# Substitutions in a minibinder against Drosophila GEO12082p1

The target was GEO12082p1, a Drosophila protein; the sequence used may represent only one of its domains.

Target sequence: MFRRTNADPVIRQFILRTAVLNYLGKSLREQYNEYCLLRTQHENIRLKTASDQELEDLPTLSELFEMQQLKTAATHRLLMREYQELLAYMMDKSDLWDSQEYFKAKSALGAAIHNLRVCAPTKPMD

Starting binder sequence: MEKSEEEKKKEKMKEILEEDMEEVRETIKMTEKKLEEGEKSGEISEEEKEILEEIIKREKQRLEFLEKKLKELQ

Predicted starting complex, target first:
């Protein structure tokens, strides 16, 4: 990222944790989009099923959907934890509030909470 | 020998912690695999490598925290 930034350990942590949040937010959005696609495909087969051969693809699709749901949920939980930890860290280091890195971290928190609200997959089957 | 309401809560908390720890272990494994695959392909930037390494470090610290909490229940 920025190897020329301040050597201050706190500023470096803002930079690194901001990068982590942004990466996880992007990953979550991509995984959630795939989750929604698989959910729709799974629902379409289930809702349109008769006793014909379309049911042969359902078990494989169900496994893919379940695995994608678990993957998306794991990223969601990780993003939530990183969000909470950066928020706590920034509150502890609030005397750096006027730094560019603090501002970027605050913006990343806003993006993260938005992604957490929008990209929340359904919990795994019971 | 009889399980009290408090002992039932402890057993549920233990189950929750163990499940959370397993999820953390899976996250570490998945992230380490992604880092290894990215290094082999050469398609991983230095920034992405640092991000993945930080995630692994923090998840390992989280696992240690959960292990301590589990020991407190035992």
């Amino acid at each position: 990222m920025f190897r020329r930034t301040n050597a201050d350990p706190v500023i470096r942590q803002f930079i690194l944790r901001t990068a982590v949040l942004n990466y996880l937010g992007k990953s979550l959005r991509e995984q959630y989009n795939e989750y929604c696609l698989l959910r729709t495909q799974h629902e379409n087969i289930r809702l349109k099923t008769a006793s014909d051969q379309e049911l042969e693809d359902l078990p494989t699709l169900s496994e893919l959907f379940e695995m994608q749901q678990l993957k998306t949920a794991a990223t969601h939980r990780l993003l939530m934890r990183e969000y909470q930890e950066l928020l706590a860290y920034m509150m502890d280091k609030s005397d750096l509030w006027d730094s560019q890195e603090y501002f970027k971290a605050k913006s990343a928190l806003g993006a993260a909470i938005h992604n957490l609200r929008v990209c929340a997959p359904t919990k795994p089957m019971d | 020998m009889e399980k009290s309401e408090e002992e039932k809560k402890k057993e549920k908390m233990k189950e929750i912690l163990e499940e959370d720890m397993e999820e953390v272990r899976e996250t570490i494994k998945m992230t380490e695999k992604k880092l290894e695959e990215g290094e082999k392909s050469g398609e991983i930037s230095e920034e992405e490598k640092e991000i993945l390494e930080e995630i692994i470090k923090r998840e390992k610290q989280r696992l240690e925290f959960l292990e301590k909490k589990l020991k407190e229940l035992q």

The site was mainly helical, comprising target residues from L16 to Q31 and from L70 to E85, together with loop residues M1, F2 and K123. The binder was a 74-residue helical miniprotein, and each mutant was compared with the baseline, the best design up to that point. All structures and binding effects reported here were predicted by computation, not measured in a laboratory.

## 1. E48A and I51V

The E48A and I51V mutant was predicted to be a worse binder than the starting design. Both substitutions shortened side chains in the binder's second helix, and E48A also removed a negative charge. Neither design could be placed reliably on the target, so contacts could not explain the difference.

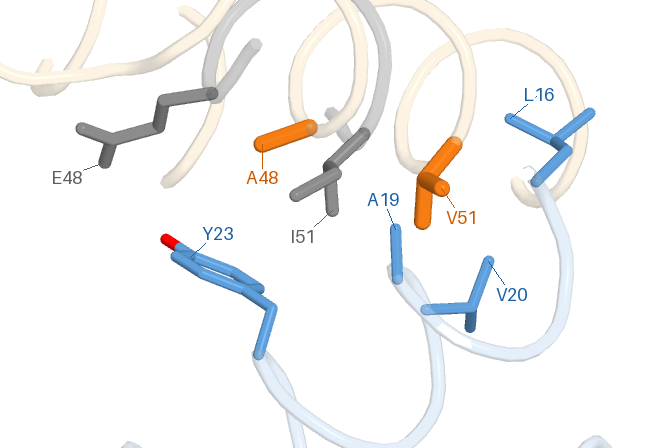
E48A and I51V near target L16, A19, V20 and Y23, with old side chains in gray, new ones in orange and target residues in blue. The close-ups each come from a single predicted structure, whose polar contacts are dashed; only those that persist from model to model count as bonds in the text.

## 2. E46Y and E54K

As a result of E46Y and E54K, predicted affinity was lost. In the second helix, one glutamate became aromatic and another became positively charged. The binding position remained uncertain, leaving the cause unknown.

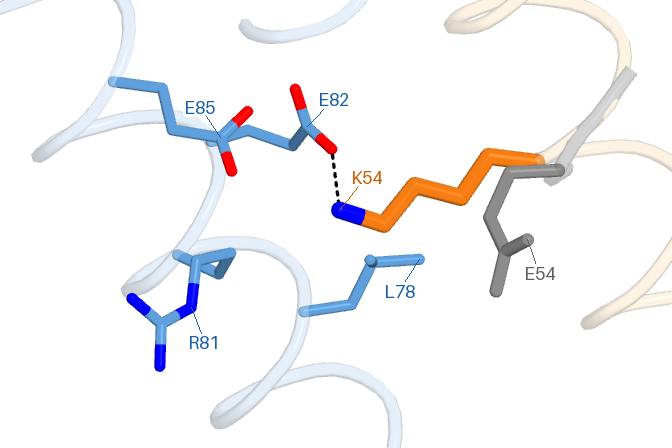
E54K with target L78, R81, E82 and E85, the two binders superimposed.

## 3. K34V and I51M

Judged against the baseline, K34V and I51M conferred diminished binding in the model. A first-helix lysine gave way to a short hydrophobic residue, and a branched second-helix side chain to a flexible one. No dependable contacts were available to interpret either change.

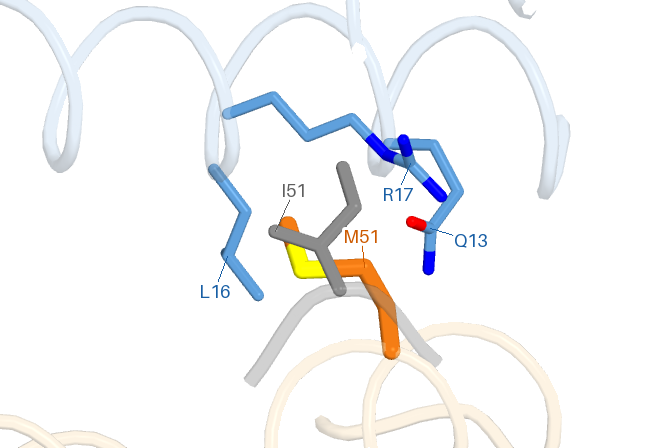
I51M with target Q13, L16 and R17, the two binders superimposed.

## 4. I51M and E54K

The I51M and E54K mutant was predicted to engage the target less strongly than the baseline did. These substitutions lay about a turn apart on the second helix. Each had already appeared with a different partner, but neither had been tested alone, and this pairing also lacked a well-defined orientation.

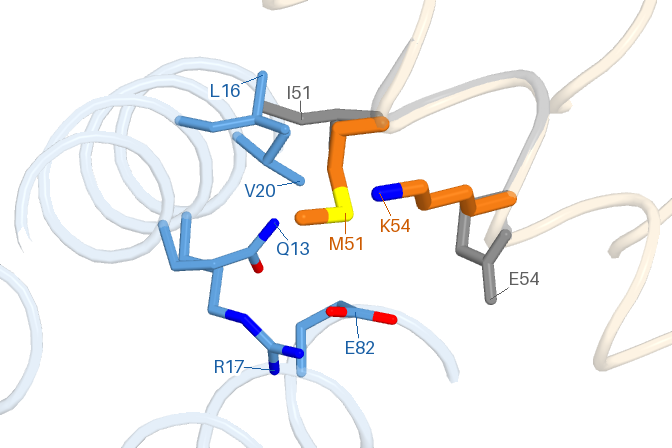
I51M and E54K with target Q13, L16, R17, V20 and E82, the two binders superimposed.

## 5. E50R and I55V

Predicted binding with E50R and I55V held at about the baseline level. The pair reversed a charge and trimmed a hydrophobic side chain in the second helix. With the complex still poorly defined, this said little about what either position tolerated, and the starting design was retained.

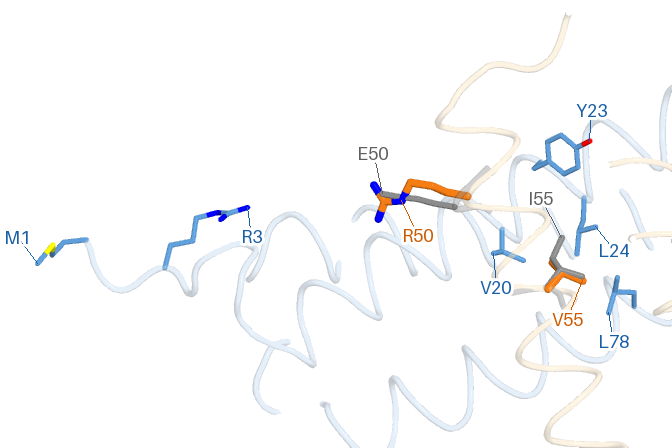
E50R and I55V with target M1, R3, V20, Y23, L24 and L78.

## 6. E23K and L52M

The model marked the E23K and L52M mutant as probably a worse binder. E23K reversed a charge in the first helix, while L52M kept a second-helix position hydrophobic. Neither residue could be assigned a target partner with confidence.

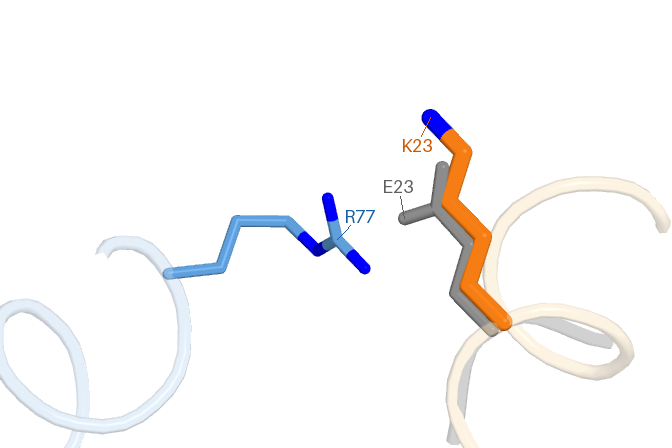
E23K with target R77.

## 7. E47M and E48W

With E47M and E48W, computed affinity fell. Adjacent glutamates in the second helix became large hydrophobic residues, yet the added nonpolar surface did not settle the binder onto a definite site.

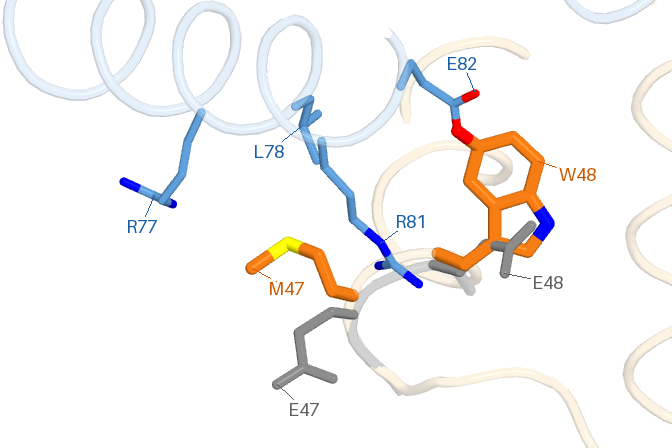
E47M and E48W with target R77, L78, R81 and E82, the two binders superimposed.

## 8. E46A and E59S

Relative to the baseline, E46A and E59S weakened predicted binding. Both exchanged a second-helix glutamate for a small uncharged residue. The placement was too doubtful to tie the decline to a particular interaction.

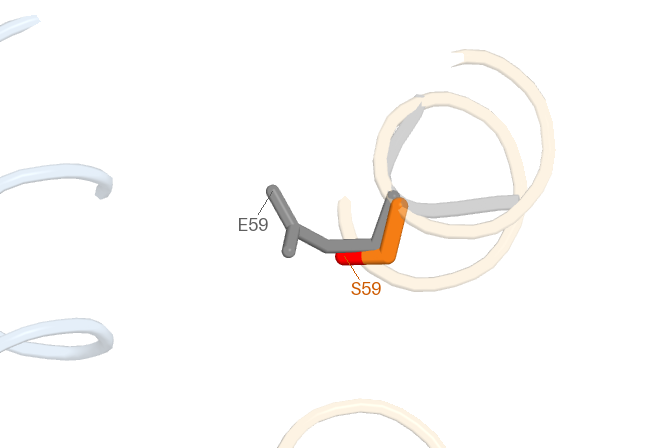
E59S in the superimposed binders, with no target residue close enough to be drawn.

## 9. E46D and R58W

The mutant carrying E46D and R58W engaged the target less strongly in the calculation. In the second helix, one substitution shortened an acidic side chain and the other replaced a positive charge with a bulky ring. The geometry again offered no firm explanation.

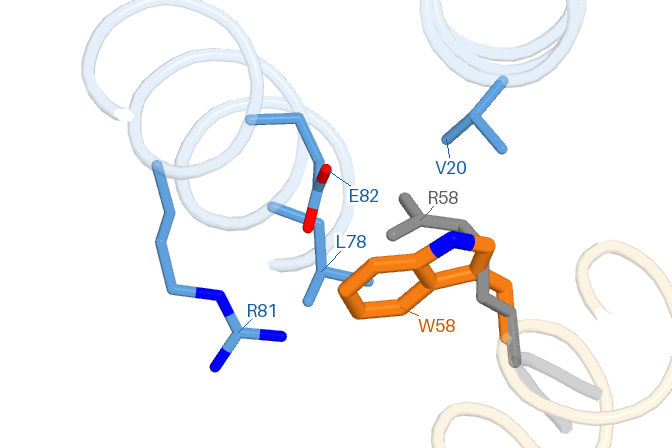
R58W with target V20, L78, R81 and E82, the two binders superimposed.

## 10. K34E and I51H

Modelled binding with K34E and I51H worsened. The first helix underwent a charge reversal, and a polar ring replaced a hydrophobic side chain in the second. How the binder sat on the target remained unresolved.

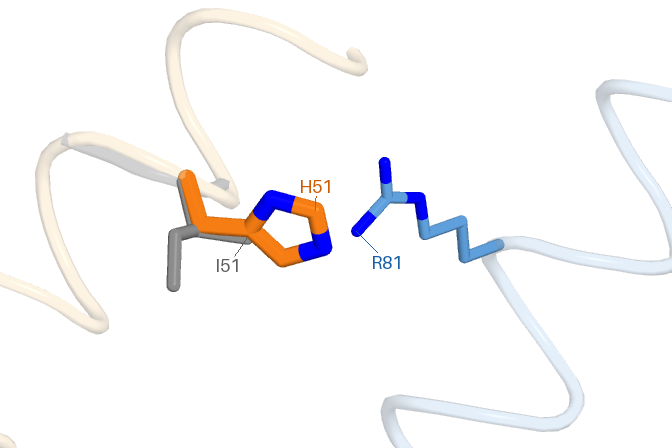
I51H with target R81, the two binders superimposed.

## 11. I51V and R62L

The I51V and R62L mutant was expected to be a worse binder, and its contacts were also uncertain. Valine, methionine and histidine at binder position 51 had now all accompanied declines. This suggested a preference for isoleucine, although a second substitution was present each time, here the loss of an arginine further along the same helix.

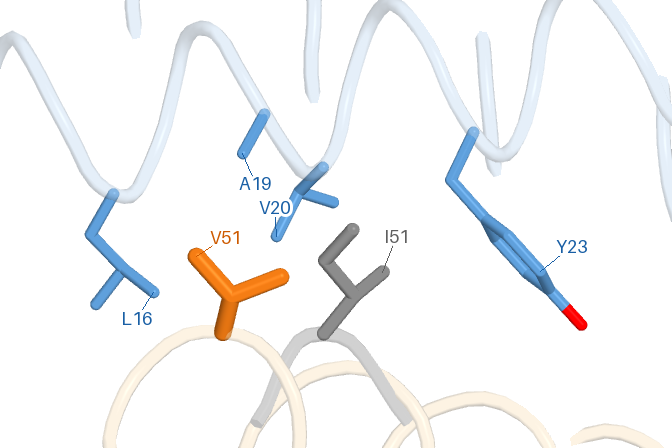
I51V with target L16, A19, V20 and Y23.

## 12. E22K and R62H

As a result of E22K and R62H, predicted affinity rose greatly. Where the baseline had no reliable placement, this mutant had a defined interface. Binder H62, in the second helix, rested against target R81, whereas binder K22, in the first, made no persistent target contact.

An arginine at position 62 might have repelled target R81, and the smaller, mostly neutral histidine could have relieved that repulsion. However, leucine had also removed the charge, without benefit when paired with I51V, and an indirect effect of E22K could not be excluded. Both substitutions were carried forward as the new baseline.

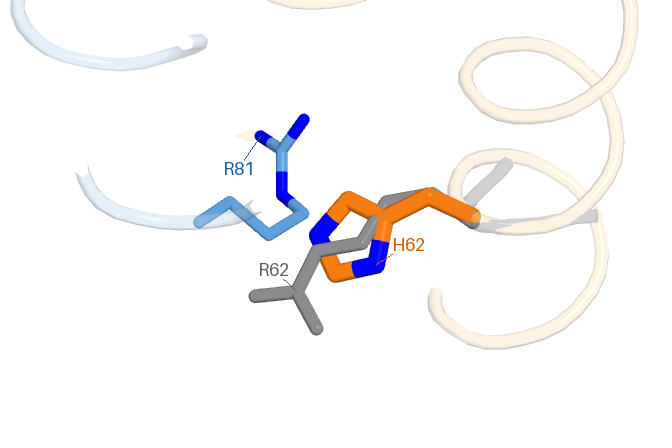
R62H with target R81.

## 13. E54Y and I55M

Judged against the new baseline, E54Y and I55M conferred greatly diminished predicted binding. In the second helix, Y54 lay against target L16 and V20, as the glutamate had. Binder I55 had contacted target V20 and L24, whereas M55 contacted Y23 and L24.

Elsewhere, binder T27 gained contact with target L78, but binder K34 lost its hydrogen bond to target Y23, and binder R58 no longer packed against target E82. The bulkier ring and longer methionine may have disturbed the fit between the helices, although their effects could not be separated.

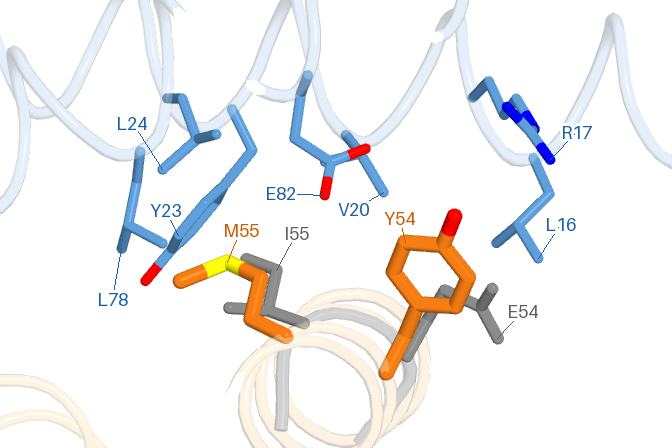
E54Y and I55M with target L16, R17, V20, Y23, L24, L78 and E82.

## 14. E23D and E59W

The E23D and E59W mutant was predicted to engage the target far less strongly than the baseline did. Binder E23, in the first helix, had lain against target R77, forming a salt bridge and a backbone hydrogen bond. Binder E59, in the second, had contacted target L78 and paired with R81.

The mutant no longer docked in a credible position. Aspartate kept the charge but had less reach, while tryptophan removed the charge and added bulk. Either change could have broken a pairing with a target arginine.

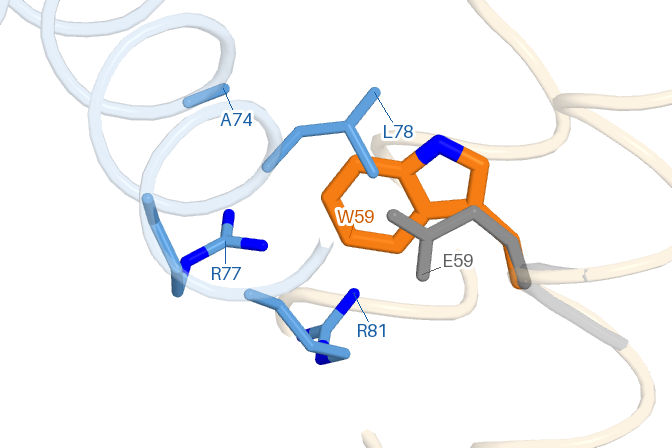
E23D and E59W are the substitutions in this mutant, of which E59W is shown with target A74, R77, L78 and R81, the two binders superimposed.

## 15. T27S and E48I

Computed binding with T27S and E48I worsened sharply. In the baseline, first-helix T27 donated or accepted a hydrogen bond with target R77, and second-helix E48 both packed against target Y23 and hydrogen-bonded to it.

The mutant adopted a different arrangement, with S27 only grazing target I113 and R117 and I48 lying against target A120. Serine offered less nonpolar surface, and isoleucine had no side-chain hydrogen-bonding group, but the rearrangement obscured which mattered.

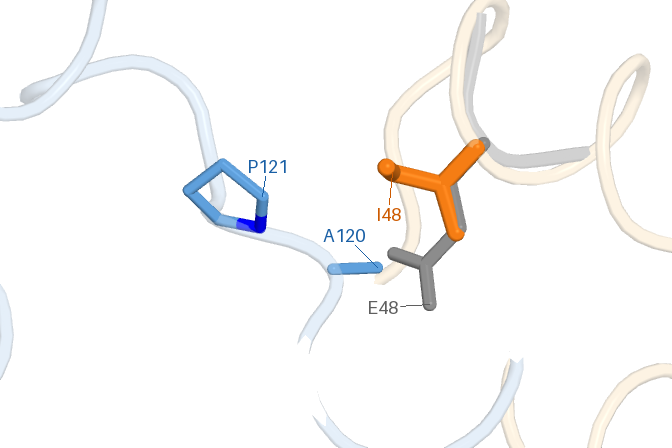
E48I with target A120 and P121, the two binders superimposed.

## 16. T27Q and R58Y

The prediction for T27Q and R58Y was a worse binder. Binder R58 had formed salt bridges with target E82 and E85, despite lying near the like-charged target R17. The binder again shifted: Q27 met target I113 in place of the threonine's partner R77, and Y58 lay against target M80, Y83 and Q84.

Tyrosine could not supply a positive charge for the acidic pair, which plausibly favored the move. A contribution from the longer polar glutamine remained possible.

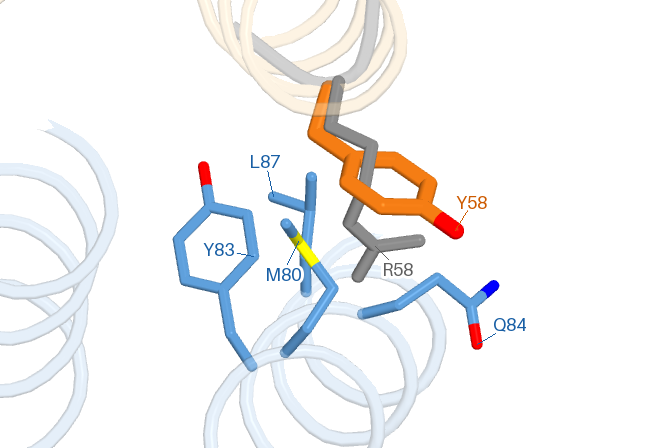
R58Y with target M80, Y83, Q84 and L87, the two binders superimposed.

## 17. E26A and T27M

As a result of E26A and T27M, predicted affinity was gained. In the first helix, E26 had lacked a lasting target contact, whereas A26 sat against target L70. M27 gave up the threonine's hydrogen bond to target R77 and packed against target A74 and L78. That bond was therefore dispensable here, and the nonpolar pair probably suited this hydrophobic patch better, although neither substitution was tested alone.

Binder D20 also gained a salt bridge with target R77, and binder K22 and E23 gained contacts with target L70 and A73, respectively. Binder E48 lost its hydrogen bond to target Y23, and binder I55 lost contact with target V20. Both substitutions were kept.

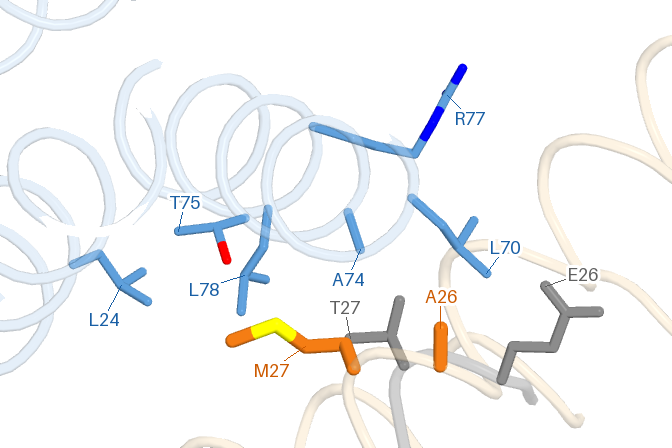
E26A and T27M with target L24, L70, A74, T75, R77 and L78.

## Final design and target preferences

The best design overall combined E22K, E26A, T27M and R62H. It was predicted to bind far better than the starting design, with a confidently modelled interface.

Final binder sequence: MEKSEEEKKKEKMKEILEEDMKEVRAMIKMTEKKLEEGEKSGEISEEEKEILEEIIKREKQHLEFLEKKLKELQ

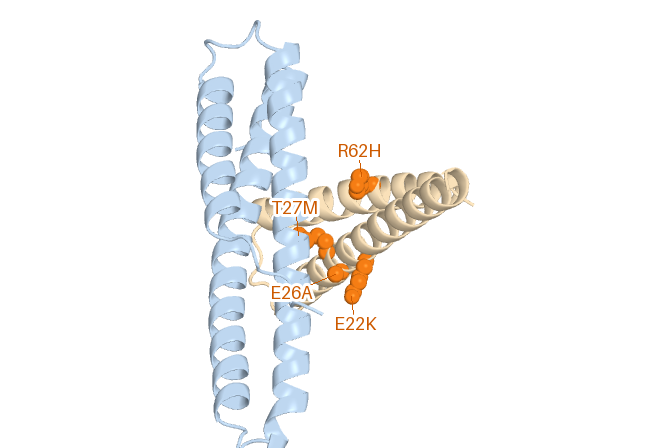
The final complex, with the target in pale blue, the binder in pale orange and side chains that differ from the start as orange spheres.

The predictions favored nonpolar contacts in two regions. On the binder's first helix, small A26 and the longer M27 and M30 covered target L70, K71, A74 and L78. On the second, I51 contacted target F2, A19, V20 and Y23, while L52 and I55 added packing around target Y23 and L24. Binder E47 and E50 lay against target F2, E48 against Y23, and E54 against L16 and V20.

They also favored complementary polar groups: acidic binder D20 and E23 for target R77, acidic E59 and hydrogen-bonding H62 for target R81, basic R58 for target E82 and E85, and K34 as a hydrogen-bond partner for target Y23.

The changes to avoid, on these predictions, were shortening or reversing the charge of binder E23, replacing I51, and introducing bulky aromatic residues at binder positions 54, 58 or 59. Serine and glutamine at position 27 also appeared only in mutants with weaker predicted binding. Because every mutant carried two substitutions, these preferences remained inferences about individual positions.